Scientist: The target is the phosphocarrier protein HPr from Actinomycetes: MAERRVKVGSSVGLHARPANLFCSAAKQQPAKVTIGTADGERGPVDAASILSVMGLGVRSGEEVVLTSSDDADGETAVATLADLLVRDLDSAPA

The starting nanobody, numbered sequentially like the target, is: QVQLVESGGGLVQAGGSLRLSCAASGATGPFIVMTWFRQAPGKEREFVAAVFEDPSSTTYLPSVKGRFTISRDNAKNTVYLQMSSLKPEDTAVYYCGGERSSPGNKYGSDVYWGQGTQVTVSS

The predicted pose of the binder on its target:
């Protein structure tokens, strides 16, 4: 499985606007991505599902795990979404 | 026409309990996730709990974990929030949310919100 661990850079965590931007990006990836908290207590859920992503309750600085298929598409998908998550998405409205 | 209707809110003393219900009408298939959010006066809407298609798959805001229990009845398309050991900081309008997949639209997972039910916890 393609996998990336990343700390969420958004100052408000994965809520509302950051969640919308993340989920929109997830829908554009060449492979399905799941996201869960690194401690395994929440998720994994479909990264393209807005209420599921918001339902993780991910806070600023919390580490998440992105997982996808073990091929080039999956590796591209997790890398792209990880790069997005590390950024402060609060300044980019949905 | 899918509609979510919350009920069960009210005034309760600290340490008390309430059970919120959210009934979905007009839906012919399951929600992939059902949620509770809350919004206290002067604050942004805050995630409280979610239950996924597998009813044993649940998530909670850390400050309510162990005190609140989310559950769903798929036959009735209803989600519940059992709230125990309530604190004044739990005072908020509680909103039910639900999402259904929409295969013909990339952004068109169908997201529904209820009107909210007030929970007030007095000290």
């Amino acid at each position: 499985m393609a996998e990336r661990r990343v700390k969420v850079g958004s100052s408000v965590g994965l809520h509302a606007r950051p969640a919308n931007l993340f989920c929109s990006a997830a829908k554009q990836q060449p492979a399905k991505v799941t996201i869960g908290t690194a401690d395994g207590e929440r998720g994994p859920v479909d990264a393209a599902s807005i209420l599921s992503v918001m339902g993780l309750g991910v806070r600023s600085g919390e580490e998440v795990v992105l997982t996808s298929s073990d091929d080039a598409d999956g590796e591209t998908a997790v890398a792209t979404l990880a790069d997005l998550l590390v950024r402060d998405l609060d300044s980019a409205p949905a | 026409q899918v509609q979510l209707v919350e009920s069960g809110g009210g005034l309760v003393q600290a340490g008390g309990s309430l059970r919120l219900s959210c009934a979905a009408s007009g839906a012919t298939g399951p929600f992939i996730v059902m949620t509770w959010f809350r919004q206290a006066p002067g604050k942004e809407r805050e995630f409280v709990a979610a239950v996924f298609e597998d009813p044993s798959s649940t998530t909670y805001l850390p400050s309510v974990k162990g005190r609140f229990t989310i559950s769903r009845d798929n036959a009735k398309n209803t989600v519940y929030l059992q709230m125990s050991s309530l604190k004044p900081e739990d005072t908020a309008v509680y909103y039910c949310g639900g999402e259904r997949s929409s295969p013909g639209n990339k952004y068109g997972s169908d997201v529904y919100w209820g009107q909210g039910t007030q929970v007030t916890v007095s000290s």

All structures and outcomes here are computed predictions, which real binding may not follow.

What happens with Val33Leu in CDR1 and Tyr107Val in CDR3?

Colleague: Predicted binding is greatly reduced. The binder's Val33 rests against target Leu51 and Ser52, while its Tyr107 only grazes target Lys27. The variant has no reliable placement, so neither mutation can be singled out.

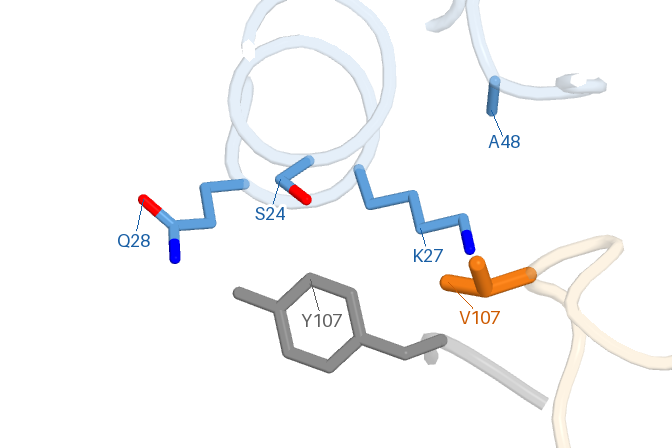
Tyr107Val overlaid on the earlier pose near target Lys27 and Ala48, with the old side chain gray, the new one orange and target residues blue. Dashes in these pictures mark polar contacts in a single prediction; only those that persist from model to model count as bonds in the text.

Scientist: And Gly97Val with Tyr107Gln, both in CDR3?

Colleague: This is expected to be a much weaker binder, with an uncertain pose. Gly97 lies just within reach of target Leu51, where a branched side chain may not fit, though glutamine could also contribute.

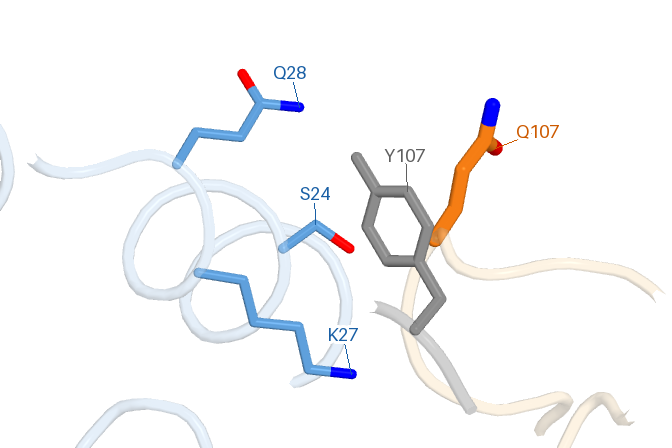
Tyr107Gln near target Ser24, Lys27 and Gln28.

Scientist: What about Gly98Asn with Tyr107Asn, also in CDR3?

Colleague: Predicted binding is improved, and this becomes the running best. Position 98 only brushes target Leu51 before and after. Asn107, however, settles against target Lys27 and hydrogen-bonds to the backbone of Gln29. A short amide seems suited to this loop, although the two mutations share the credit.

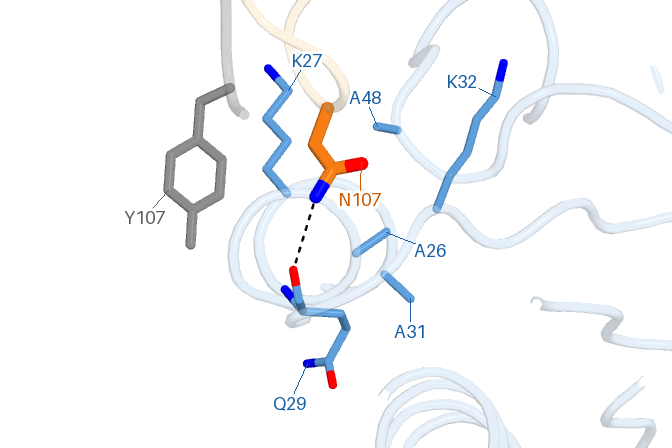
Tyr107Asn near target Lys27 and Gln29, with the old binder overlaid on the new pose.

Scientist: From there, how do Gly97Met and Asn107Pro fare?

Colleague: They greatly underperform in silico, giving no dependable pose. Proline cannot donate a hydrogen bond to target Gln29, and methionine adds bulk near target Leu51. Either could matter.

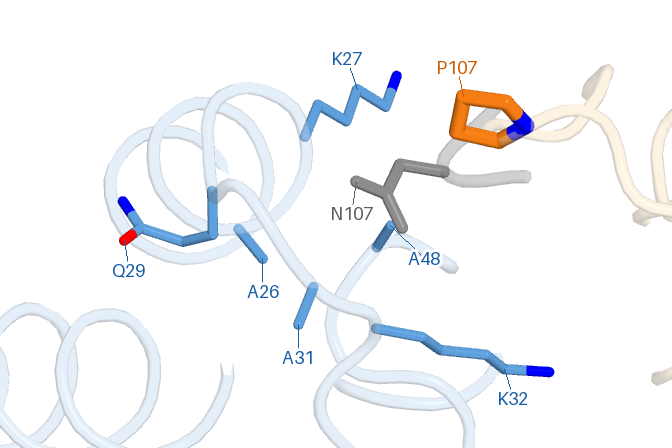
Asn107Pro overlaid on the earlier pose near target Lys27 and Gln29.

Scientist: What does Glu99Asp do in CDR3?

Colleague: It is computed to be unfavorable. Glu99 hydrogen-bonds to target Ser49 and to the backbone of Ile50 and Leu51. Aspartate keeps the Ser49 bond and contact with Leu51 but loses both backbone bonds. Those backbone groups lie at the start of a helix, a natural site for a carboxylate, and the shorter side chain probably cannot reach them.

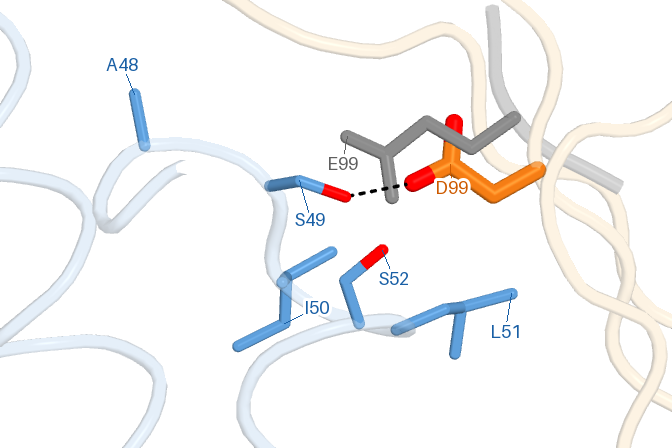
Glu99Asp beside target Ser49, Ile50 and Leu51.

Scientist: And Glu99Leu?

Colleague: Predicted binding is sharply reduced, and the model cannot place the binder with confidence. Leucine's side chain can make none of glutamate's hydrogen bonds, which suggests that hydrophobic contact with target Leu51 is no substitute.

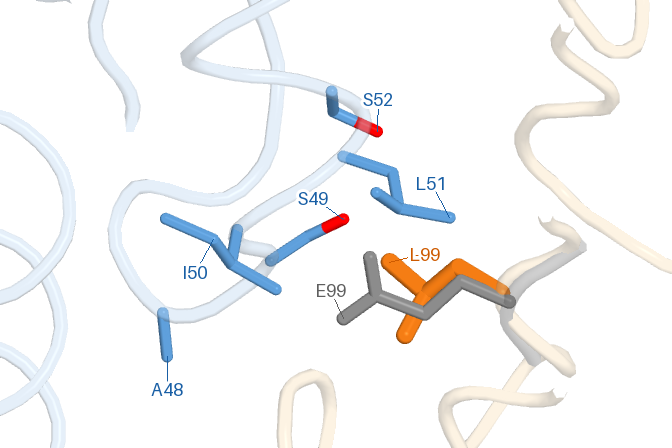
Glu99Leu overlaid on the earlier pose beside target Ser49, Ile50 and Leu51.

Scientist: How about Thr59Lys in CDR2 with Val111Phe in CDR3?

Colleague: That variant is expected to be a far weaker binder, with no settled pose. Thr59 touches target Arg42 and hydrogen-bonds to the backbone of Gly55, while Val111 leans on target Leu51. Lysine might repel the arginine, or phenylalanine might crowd the leucine.

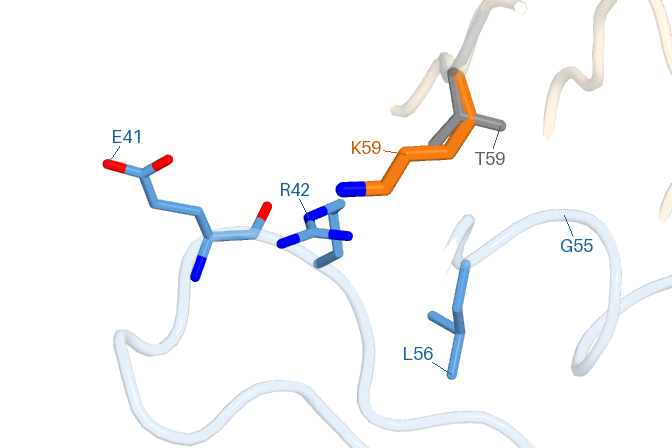
Thr59Lys overlaid on the earlier pose near target Arg42 and Gly55.

Scientist: What of Ile32Gln in CDR1, together with Asn107Asp and Val111Thr?

Colleague: The combination underperforms in silico, and its pose is uncertain. Ile32 has only marginal contact with target Ser49 and Ser52. Aspartate removes the amide donor near target Gln29, and threonine brings polarity against target Leu51, but their effects cannot be separated.

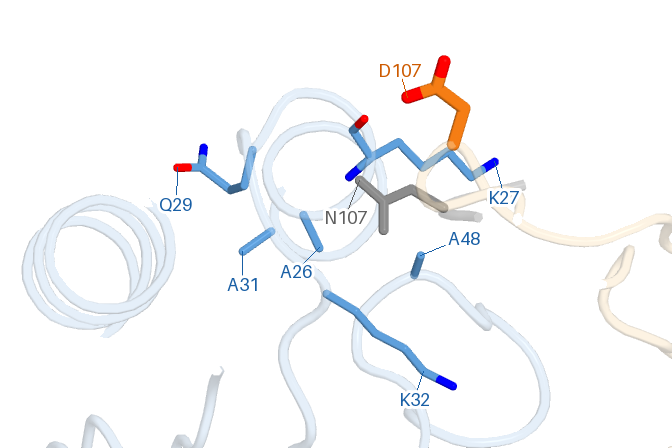
Asn107Asp near target Lys27 and Gln29.

Scientist: And Thr35Ala in CDR1?

Colleague: Predicted binding is reduced. Threonine sits against target Leu51, whereas alanine makes no consistent contact. The binder's Asn107 also loses its bond to target Gln29, so filling this small space may help steady the wider interface.

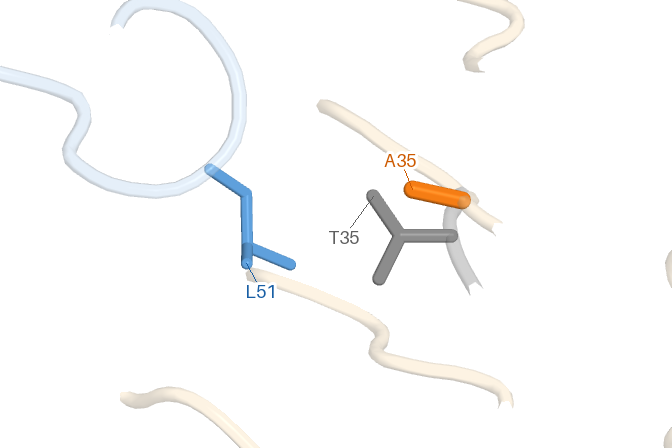
Thr35Ala beside target Leu51.

Scientist: What does Ser109Met do in CDR3?

Colleague: It is computed to be favorable and joins the running best. Serine scarcely reaches target Ala48 and Ser49, but methionine lies against both, plus Lys27 and Asp46. Its long, flexible side chain probably covers surface that serine leaves open.

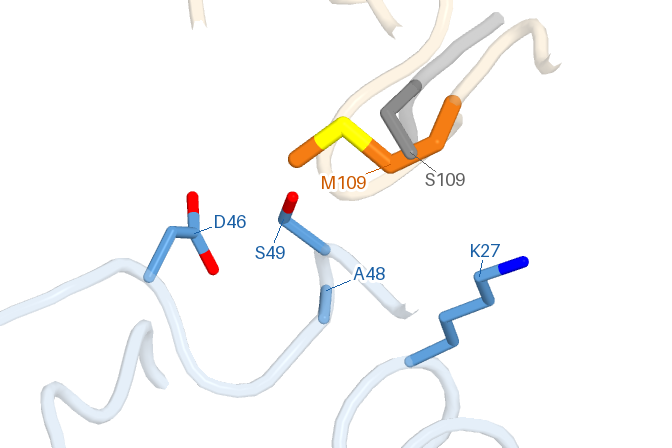
Ser109Met among target Lys27, Asp46, Ala48 and Ser49.

Scientist: Suppose Ile32Asn, Glu99Met and Met109Leu are combined?

Colleague: Predicted binding is heavily reduced, leaving no trustworthy pose. Losing Glu99's hydrogen bonds to target residues 49 to 51 could be enough, so this says little about the other two mutations.

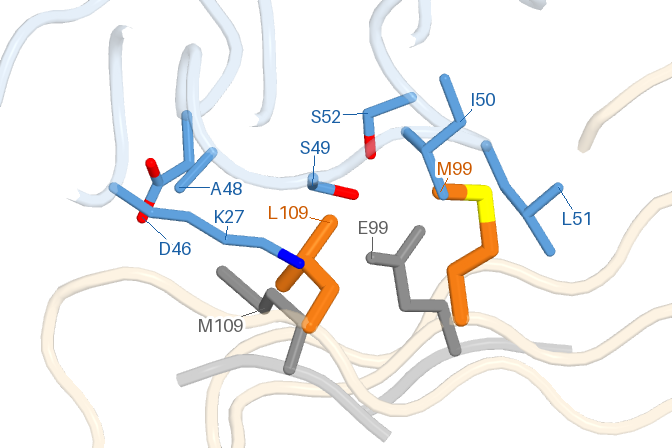
Glu99Met and Met109Leu overlaid on the earlier pose near target Asp46, Ser49 and Leu51.

Scientist: How does Val111Tyr fare alone?

Colleague: It is expected to be a weaker binder. Tyrosine reaches target Ile50 as well as Leu51, but the binder's Thr35 loses contact with Leu51. The ring may disturb the close fit around that leucine, outweighing the added contact.

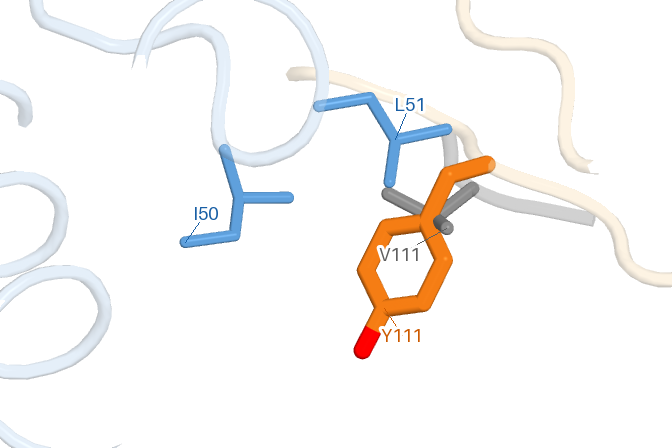
Val111Tyr beside target Ile50 and Leu51.

Scientist: And Val33Ile with Glu99Asn?

Colleague: The pair is computed to be strongly unfavorable, with no clear pose. Asparagine is shorter than glutamate and uncharged, so it probably serves the target's helix start poorly. Isoleucine's extra bulk near target Leu51 and Ser52 may also count.

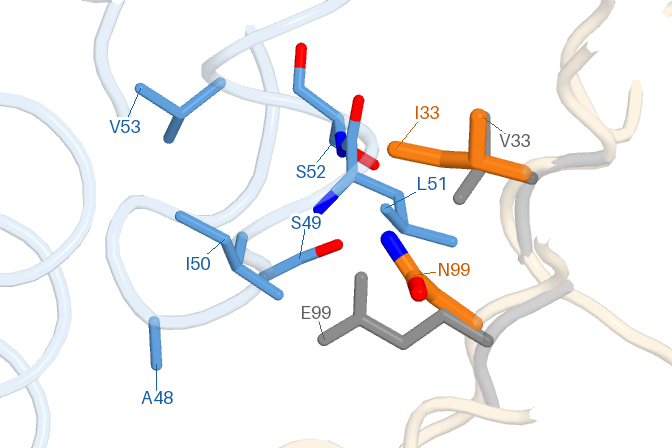
Glu99Asn and Val33Ile overlaid on the earlier pose near target Ser49, Leu51 and Ser52.

Scientist: What about Ile32Arg with Glu99Arg?

Colleague: This underperforms badly in silico and cannot be placed reliably. Arg99 offers a positive charge and hydrogen-bond donors where the backbone of target Ile50 and Leu51 appears to need an acceptor. Arg32's share is unknown.

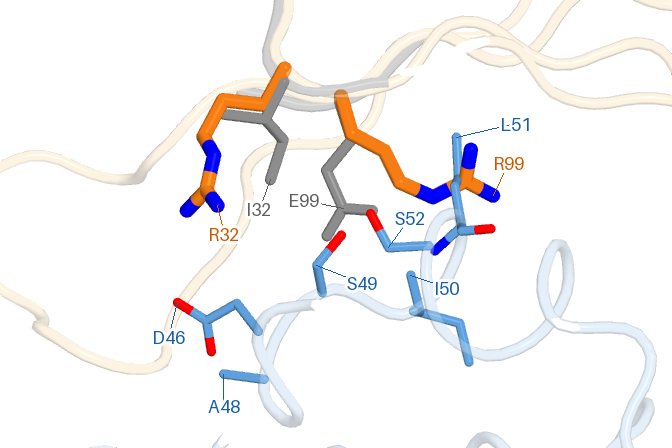
Glu99Arg and Ile32Arg overlaid on the earlier pose near target Asp46, Ser49 and Leu51.

Scientist: How do Thr59Ser, Met109Glu and Val111Trp do together?

Colleague: Predicted binding is greatly reduced, and the pose is unresolved. Serine is a modest change near target Gly55. Glutamate could repel target Asp46, and tryptophan could overfill the space by target Leu51, but no cause is isolated.

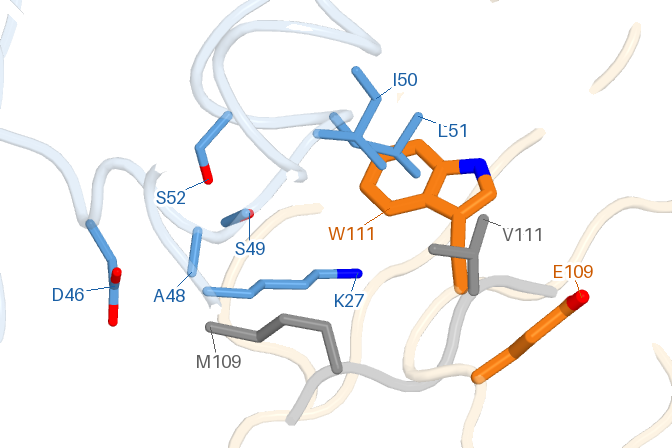
Met109Glu and Val111Trp overlaid on the earlier pose near target Asp46 and Leu51.

Scientist: And Lys106Ile with Val111Leu, both in CDR3?

Colleague: This outperforms the running best in silico and replaces it. Lys106 has no lasting target contact, whereas isoleucine meets target Ala31. Leu111 keeps valine's contact with target Leu51. The binder's Asn107 also gains hydrogen bonds to the backbone of target Ala26 and Ala31, suggesting that the two mutations together seat the loop better.

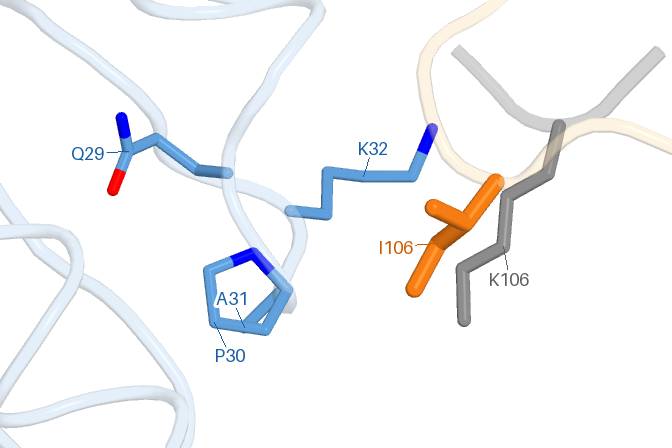
Lys106Ile near target Pro30, Ala31 and Lys32.

Scientist: What happens with Gly97Ala and Asn107Asp?

Colleague: The variant is expected to be a much weaker binder. Ala97 gains contact with target Leu51, but the binder's Trp113 loses it. Asp107 gives up the backbone bonds to target Ala26, Gln29 and Ala31 and hardly meets Lys27, while the binder's Ile106 leaves Ala31. Aspartate's side chain cannot donate to backbone carbonyls, a plausible cause, though alanine may contribute.

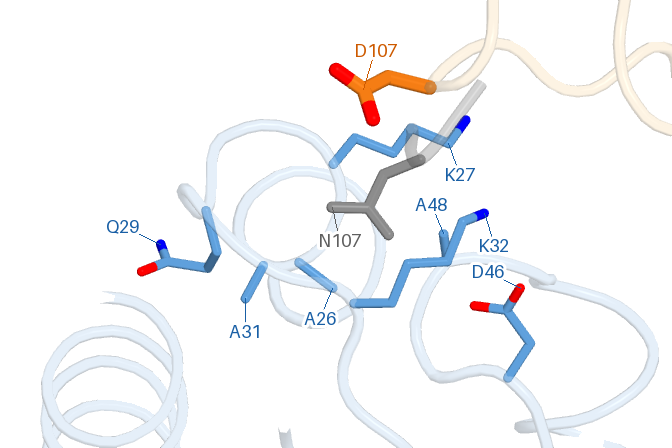
Asn107Asp near target Ala26, Lys27, Gln29 and Ala31.

Scientist: And Ile32Tyr, Thr59Ile and Ile106Leu?

Colleague: Predicted binding is improved, and all three are kept. Where Ile32 only skims target Ser49, tyrosine lies against Ser49 and Asp46 and hydrogen-bonds to the Asp46 backbone. Leu106 extends from target Ala31 to Pro30 and Lys32, adding a hydrogen bond from its own backbone to Lys32. Ile59 loses threonine's bond to target Gly55 and makes only faint contacts, and Met109 leaves target Lys27. The gains at binder positions 32 and 106 seem to outweigh these losses.

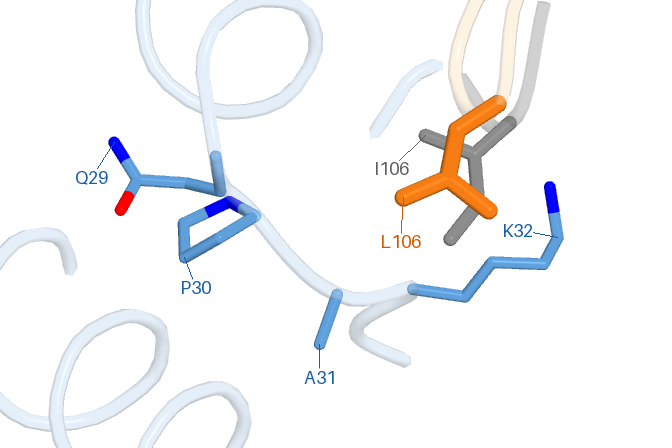
Ile106Leu beside target Pro30, Ala31 and Lys32.

Scientist: Which design is best overall?

Colleague: That one, which carries Ile32Tyr, Thr59Ile, Gly98Asn, Lys106Leu, Tyr107Asn, Ser109Met and Val111Leu. Its interface is modelled with confidence, and it is expected to be a far stronger binder than the start: QVQLVESGGGLVQAGGSLRLSCAASGATGPFYVMTWFRQAPGKEREFVAAVFEDPSSTIYLPSVKGRFTISRDNAKNTVYLQMSSLKPEDTAVYYCGNERSSPGNLNGMDLYWGQGTQVTVSS

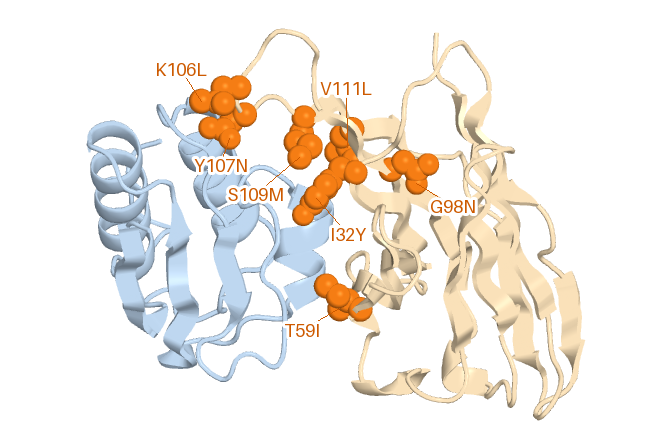
The final complex, with the target pale blue, the binder pale orange and side chains that differ from the start as orange spheres.

Scientist: So what does this target want from a binder?

Colleague: The predictions favor a close, largely hydrophobic fit around target Leu51, supplied by the binder's Thr35, Phe37, Leu111 and Trp113. Nearby, its Phe47 covers target Gly55, and its Phe52 meets target Val45 and Ser52.

They also favor two polar anchors on the binder. Glu99 has the length and charge to bond with target residues 49 to 51, and Asn107 offers a short amide to the backbone of target Ala26, Gln29 and Ala31. Around these, flexible Met109 covers target Asp46, Ala48 and Ser49. Tyr32 reaches the same patch and Leu106 covers the target's loop at 30 to 32, although both are seen only in combination.

The predictions argue against replacing Glu99, trimming Thr35 to alanine or putting an aromatic ring at binder position 111. Exchanging Asn107 or enlarging Gly97 also looks unfavorable, though that evidence comes only from variants with several mutations.